# Changing a nanobody's interface with Immunity protein 51

The nanobody covers a surface of bacterial Immunity protein 51 made of a partly hydrophobic helical face, loops rich in aspartate, and neighbouring strands bearing tyrosine and arginine. Nothing here has been measured: every structure and every outcome is a computed prediction.

Target sequence: MDYKNINKRIAPFTLLVFDEDPQKVRGSLIYYPDGEYRQEVFDTREDEGVEGNGYDWASLALVFLEEKMPELSDAIDFDPEGSMFCAYSSNVDALARFALGLKEFCDDIDTMKDLFSRAELD

Starting nanobody: EVQLVESGGGLVQAGGSLRLSCAASGFSFRLYAMGWYRQAPGKQRVVVASIRPLGSTNYSNSVKGRFTISRDNAKNTVYLQMNSLKPEDTAVYYCAKSAAFGLGERVEDFDYWGQGTQVTVSS

The two are predicted to dock like this:
């Protein structure tokens, strides 16, 4: 799979591949929320304390994984921070498919809002 | 701060059962894979079981079919049901939270763990 070509298609997300050790190949999908990209989705739940930070993006990505790409649930993990959304996997092809799916999903704001309405929050 | 508090350990006869609990706080529990480690006397800490946010589980070969990991995201709690216990299961058991690039199979795949709870299986 051509990960440089994938990165062109998934902006603002970035797919990082760590393959210096062929027995420990890993990938990370990251995004630093800027308060603008798709912020209107998170604003629909502002009264519940949603800010659109890395944790909120992970909450959205988790419900997307569960409802839209459940076949990847054995491969995708999350490690967000307040400033950074992060998903990761040792199955880089699965992570790339997840990234492409997530980006396509994020291109449809109405579908994003509908799905986010079912996201569990802390 | 991340806090993981294990409970449920004790002394049990071989063939017996115990249920370990781990109360978690200080992080968004529902977003992370969780695991159980154990460390026998004089040995290195090894992964026993792990569970992903959506319920996918992984077990070491030595416990498959005898141990069951589960989670309750509403209670921020991870459980380890241990059945058919053997003397070689004697160890301190630790609850752990996943780290970046962790597969839930190795100690470095987790970046926080609790104080541990002792499990002793007598013959």
């Amino acid at each position: 799979m051509d990960y440089k070509n994938i990165n062109k298609r998934i902006a603002p997300f970035t797919l990082l591949v760590f393959d210096e050790d062929p027995q420990k190949v890993r990938g990370s999908l990251i995004y630093y929320p800027d308060g603008e990209y798709r912020q209107e989705v998170f604003d629909t739940r502002e009264d519940e304390g949603v800010e659109g930070n890395g944790y909120d993006w992970a909450s959205l990505a988790l419900v997307f994984l569960e409802e839209k790409m459940p076949e990847l649930s054995d491969a995708i993990d999350f490690d967000p921070e307040g400033s950074m959304f992060c998903a990761y996997s040792s199955n880089v092809d699965a992570l790339a498919r997840f990234a492409l799916g997530l980006k396509e999903f994020c291109d449809d704001i109405d579908t994003m809002k509908d799905l986010f309405s079912r996201a569990e929050l802390d | 701060e991340v806090q993981l508090v294990e409970s449920g350990g004790g002394l049990v006869q071989a063939g017996g059962s115990l249920r370990l609990s781990c109360a978690a706080s200080g992080f968004s529990f529902r977003l992370y894979a969780m695991g159980w480690y154990r460390q026998a006397p004089g040995k290195q800490r090894v992964v026993v079981a792990s569970i992903r946010p959506l319920g996918s589980t992984n077990y070491s070969n030595s416990v498959k079919g005898r141990f069951t990991i589960s989670r309750d995201n509403a209670k921020n709690t991870v459980y380890l049901q241990m059945n058919s216990l053997k003397p070689e299961d004697t160890a301190v058991y630790y609850c752990a939270k996943s780290a970046a690039f962790g597969l839930g199979e190795r100690v470095e795949d987790f970046d926080y763990w609790g104080q541990g709870t002792q499990v002793t299986v007598s013959s």

Each design is made from the parent sequence, meaning the best one so far. All changes lie in the nanobody's binding loops, CDR1, CDR2 and CDR3.

1. Ala99→Thr, Gly104→Tyr and Glu105→Leu alter CDR3, where the Ala99 backbone hydrogen-bonds to target Tyr88 and the other two have no steady partner. Judged against the parent sequence, the predicted hold is far looser. No reliable placement emerges, so contacts cannot explain the loss.

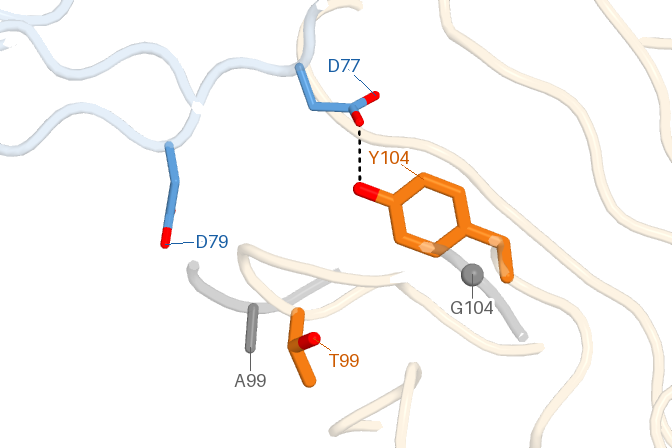
Ala99→Thr and Gly104→Tyr, with old side chains gray, new ones orange, and target Asp77 and Asp79 blue. In every panel, a dashed line is a polar contact in that particular model; the text counts only contacts that most of the models share.

2. Ala33→Gly removes a CDR1 methyl group from a residue that grazes target Asp77. The modelled interface binds about the same, and the parent stays. Gly33 makes no lasting contact and minor rearrangements occur elsewhere, suggesting that the methyl contributes little.

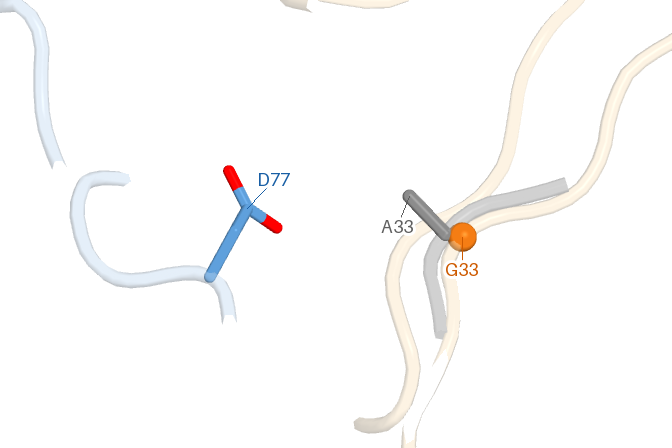
Ala33→Gly beside target Asp77.

3. Ala33→Gly, Ala99→Thr and Gly104→Tyr are combined; of the old residues, only Ala99 bonds to the target, at Tyr88. The set seems to diminish predicted affinity. Thr99 keeps that bond and Tyr104 hydrogen-bonds to target Asp77, while binder Pro53 leaves target Leu62. Design 2 tolerates the same departure, so the cause is unclear.

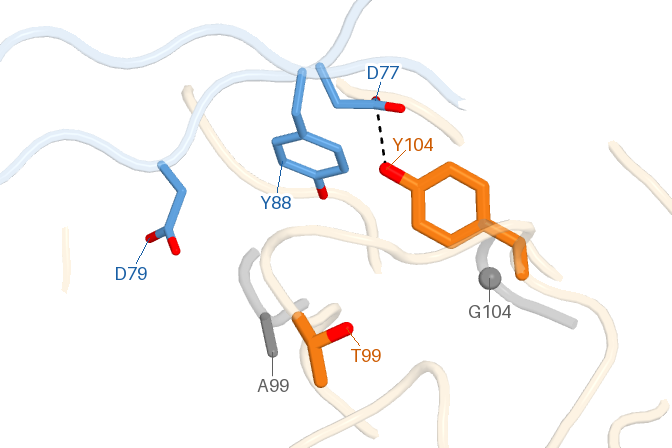
Ala99→Thr and Gly104→Tyr with target Asp77, Asp79 and Tyr88.

4. Ser56→Lys in CDR2 accompanies Lys97→Tyr and Ala99→Phe in CDR3. Ser56 hydrogen-bonds to target Asp74 and Ala99 to target Tyr88; Lys97 has no regular partner. Set against the parent, computed binding is far inferior. The complex is poorly defined, and crowding at position 99 is only one possible cause.

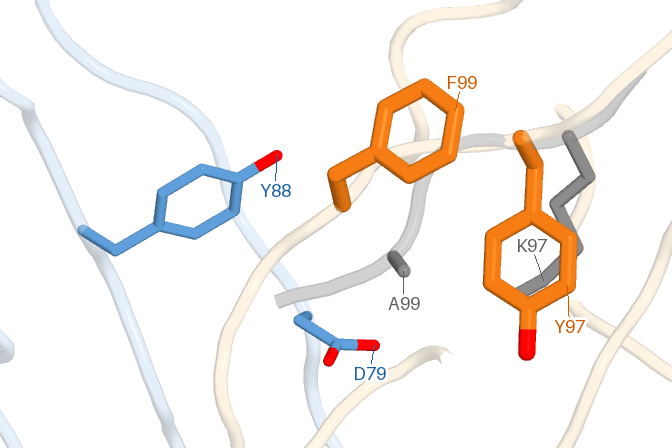
Ala99→Phe and Lys97→Tyr with target Asp79 and Tyr88.

5. Ser98→Arg, Gly104→Tyr and Arg106→Glu alter CDR3. Ser98 brushes target Tyr88, Gly104 is unengaged, and Arg106 lies near the like charges of target Lys24 and Arg26. The predicted hold is firmer, and this design becomes the parent sequence. Arg98 forms a salt bridge with target Asp77, and Glu106 another with target Lys24. Tyr104 rests against target Lys24 and Ser90 and hydrogen-bonds to the backbone of target Val25. Turning repulsion into attraction probably helps, though no change is isolated.

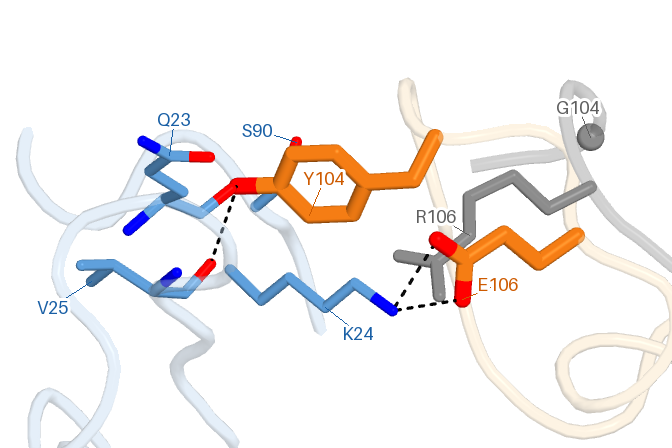
Gly104→Tyr and Arg106→Glu with target Lys24, Val25 and Ser90, the old binder overlaid on the new pose.

6. Ser28→Arg in CDR1 joins Ser56→Gly and Tyr104→Leu. Ser28 hydrogen-bonds to target Asp122, Ser56 touches target Asp74, and Tyr104 engages target Lys24, Val25 and Ser90. The modelled interface binds worse. Arg28 reaches target Tyr55 and Ser59, but Gly56 scarcely makes contact and Leu104 disengages, losses that may outweigh the gain.

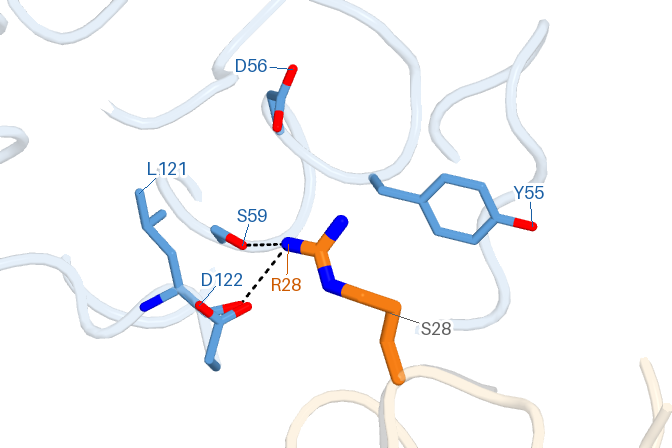
Ser28→Arg with target Tyr55, Ser59 and Asp122.

7. Leu31→Arg changes a CDR1 residue lying against target Ala58. It seems to diminish predicted affinity greatly. No dependable pose results; a long, charged side chain probably fits poorly where leucine covers nonpolar helix surface.

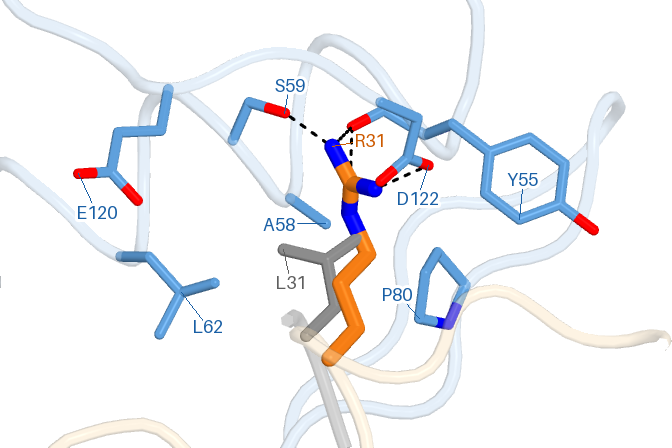
Leu31→Arg with target Tyr55, Ala58, Ser59 and Leu62.

8. Leu54→Asn changes the CDR2 residue nestled against target Leu62, Leu65, Glu66 and Ser73. Compared with the parent, computed binding is far inferior. The nanobody finds no settled position, presumably because a small polar amide cannot replace leucine against the target's leucines.

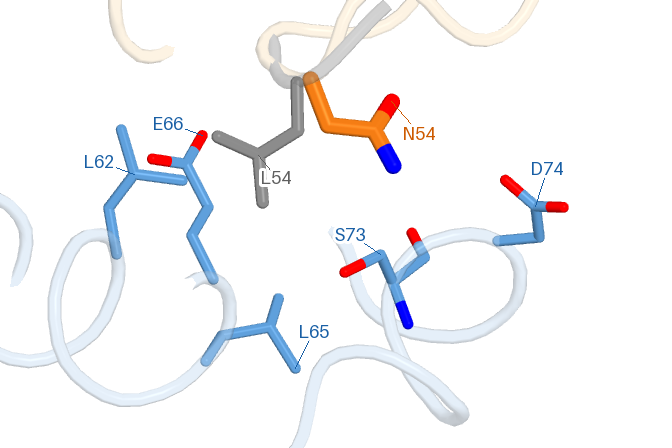
Leu54→Asn with target Leu62, Leu65, Glu66 and Ser73.

9. Arg30→Phe, Arg52→Ile and Ala99→Asn span all three loops. Arg30 forms a salt bridge with target Asp122 and Arg52 with target Asp77, while Ala99 bonds to target Tyr88. The predicted hold is far looser. The placement is uncertain, but removing positive partners from acidic loops is a plausible cause.

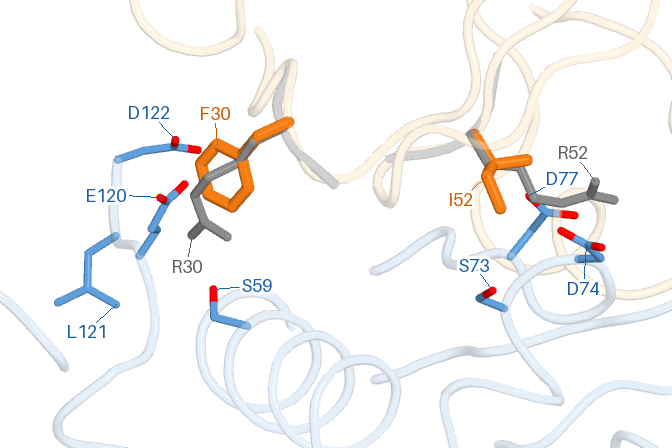
Arg30→Phe and Arg52→Ile, overlaid on the parent's pose, with target Asp74, Asp77 and Asp122.

10. Arg30→Asn, Leu54→Phe and Arg98→Gln replace the partners of target Asp122, Leu62 and Asp77, respectively. The modelled interface binds far worse. With no trustworthy pose, lost charge and added bulk cannot be separated as causes.

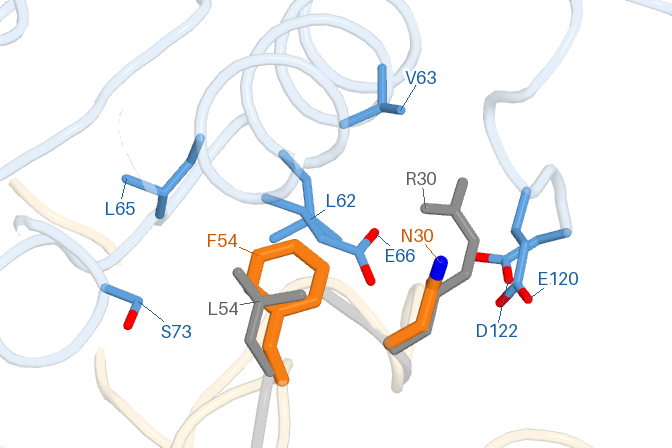
Leu54→Phe and Arg30→Asn, overlaid on the parent's pose, with target Leu62, Leu65 and Asp122.

11. Arg30→His, Arg52→Tyr and Arg98→Trp put rings in place of arginines paired with target Asp122 and Asp77. They seem to diminish predicted affinity sharply. No clear complex forms, consistent with these aspartates needing positive partners.

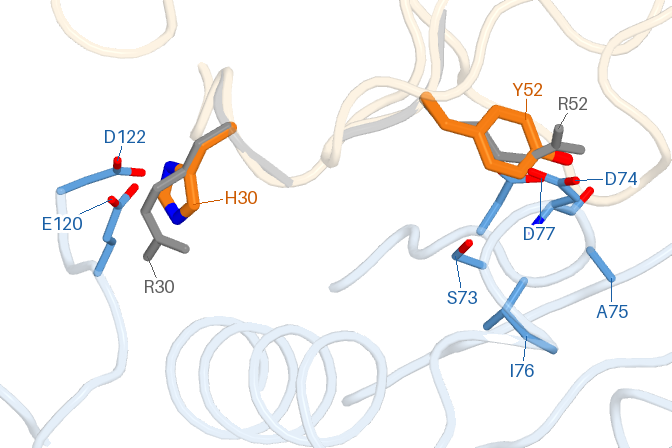
Arg30→His and Arg52→Tyr, overlaid on the parent's pose, with target Asp74, Asp77 and Asp122.

12. Leu31→Ser, Ala99→Leu and Phe101→Pro come together; Leu31 touches target Ala58, and the two CDR3 residues touch target Tyr88. Set against the parent, computed binding is far inferior. Ser31 meets target Pro80 and the Tyr88 contacts persist, but binder Arg98 loses its salt bridge, and binder Leu103 and Tyr104 lose packing. A displaced CDR3 and reduced hydrophobic cover may both contribute.

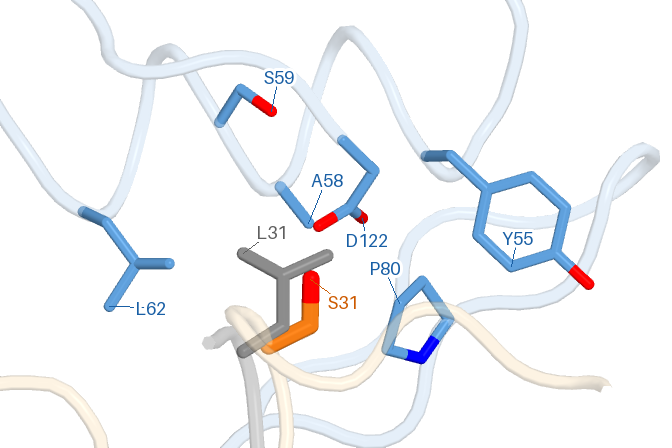
Leu31→Ser with target Ala58, Leu62 and Pro80.

13. Tyr32→Val in CDR1 accompanies Ser56→Gly and Phe101→Leu. Tyr32 lies against target Asp79 and Pro80, hydrogen-bonding to the latter's backbone; Ser56 touches target Asp74, and Phe101 target Tyr88. The predicted hold is looser. Val32 and Gly56 only skim the target, and Leu101 shifts to target Arg26. Losing the tyrosine's reach and hydroxyl may matter, though it is not tested alone.

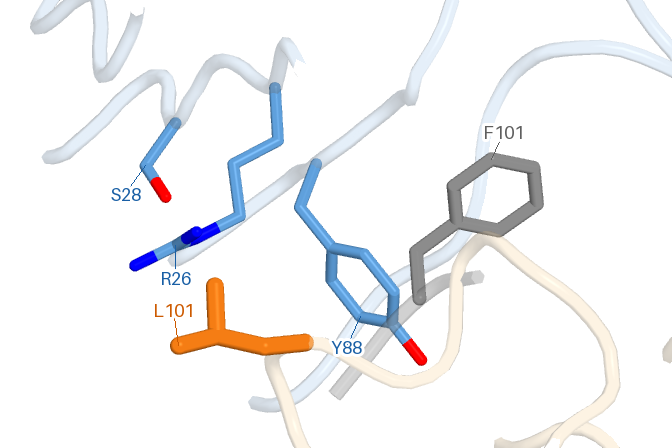
Phe101→Leu with target Arg26, Ser28 and Tyr88, the old binder overlaid on the new pose.

14. Leu31→Met, Leu54→Asn and Ser56→Lys change residues touching target Ala58, Leu62 and Asp74, respectively. The modelled interface binds far worse. No convincing arrangement appears, and design 8 suggests that Asn54 alone could account for this.

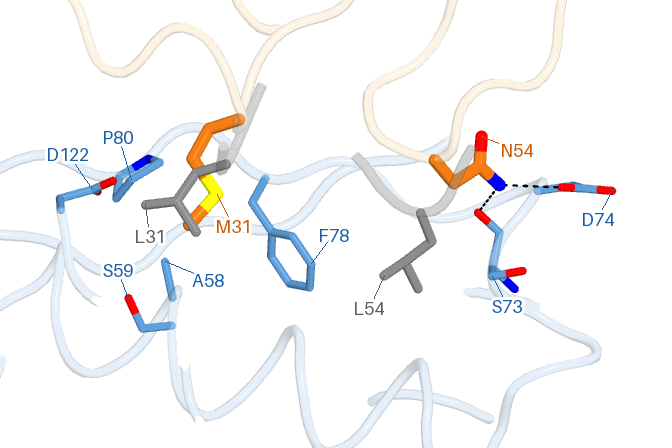
Leu31→Met and Leu54→Asn with target Ala58, Ser73 and Asp74.

15. Ala99→Ser adds a hydroxyl to the residue whose backbone bonds to target Tyr88. It seems to enhance predicted affinity and enters the parent sequence. The bond persists, and binder Ala100 now leans on Tyr88. The hydroxyl shows no bond of its own, so the benefit may come from how the loop settles.

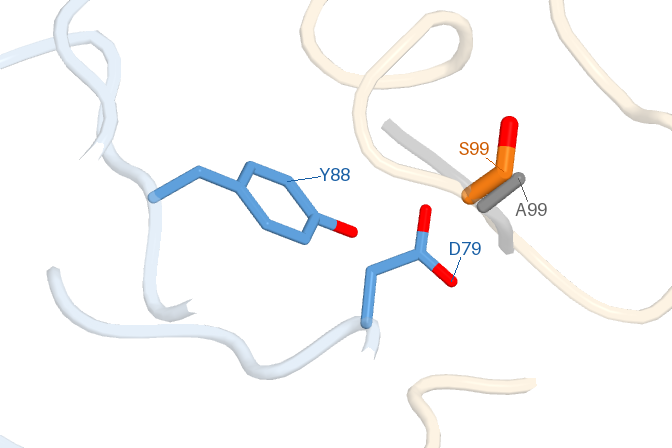
Ala99→Ser with target Asp79 and Tyr88.

16. Ala33→Gly, Ser99→Thr and Phe101→Asp are combined. Ala33 grazes target Asp77, Ser99 bonds to target Tyr88, and Phe101 has no lasting contact in this parent. Computed binding is superior, and all three changes are carried forward. Gly33 still grazes Asp77, Thr99 keeps its bond and adds packing against target Asp79, and Asp101 forms a salt bridge with target Arg26. Either new contact could help.

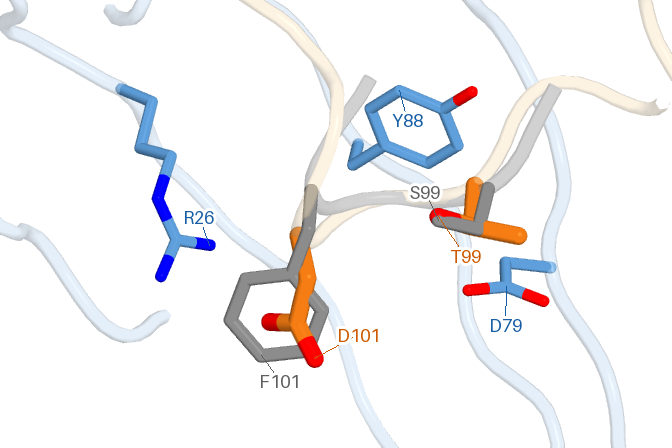
Ser99→Thr and Phe101→Asp with target Arg26, Asp79 and Tyr88.

17. Arg30→Tyr, Leu31→Val and Tyr104→Asp alter CDR1 and CDR3. Arg30 bonds to target Ser59, Glu120 and Asp122, Leu31 covers target Tyr55, Ala58 and Ser59, and Tyr104 engages target Lys24 and Val25. Against the parent, the predicted hold is far looser. The pose is unresolved, perhaps because several anchors go at once.

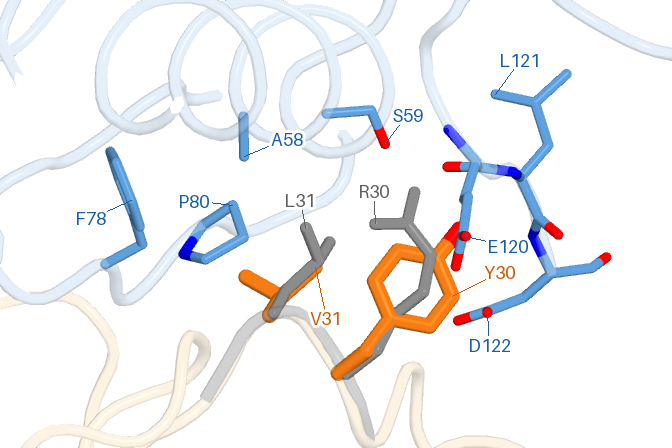
Arg30→Tyr and Leu31→Val, overlaid on the parent's pose, with target Ala58, Ser59, Glu120 and Asp122.

Design 16 is the best overall, with a confidently modelled interface and predicted binding far better than at the start. It carries Ala33→Gly, Ser98→Arg, Ala99→Thr, Phe101→Asp, Gly104→Tyr and Arg106→Glu.

Final nanobody: EVQLVESGGGLVQAGGSLRLSCAASGFSFRLYGMGWYRQAPGKQRVVVASIRPLGSTNYSNSVKGRFTISRDNAKNTVYLQMNSLKPEDTAVYYCAKRTADGLYEEVEDFDYWGQGTQVTVSS

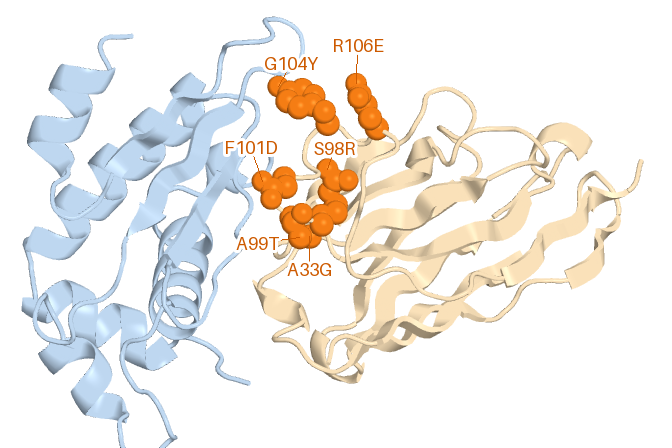
The final complex, with the target pale blue, the nanobody pale orange, and side chains that differ from the start as orange spheres.

The predictions favor a binder that matches charge patch by patch. Binder Arg30 and Arg52 meet target Asp122 and Asp77, while binder Asp101 and Glu106 meet target Arg26 and Lys24. Binder Arg98 is retained, but its salt bridge is not among the final contacts. Leucines at binder positions 31 and 54 cover the helical face and have the clearest support from single changes. Tyrosines at 32 and 104 combine packing with hydrogen bonds to the target backbone.

At binder position 99, the predictions favor a compact serine or threonine that keeps the backbone bond to target Tyr88. Context matters, however: all three changes that fare worse in design 3 appear in the final sequence. The changes to avoid, on these predictions, are polar or charged replacements for Leu31 and Leu54, combinations that strip the arginines from the acidic loops, and probably a positive charge beside target Lys24 and Arg26.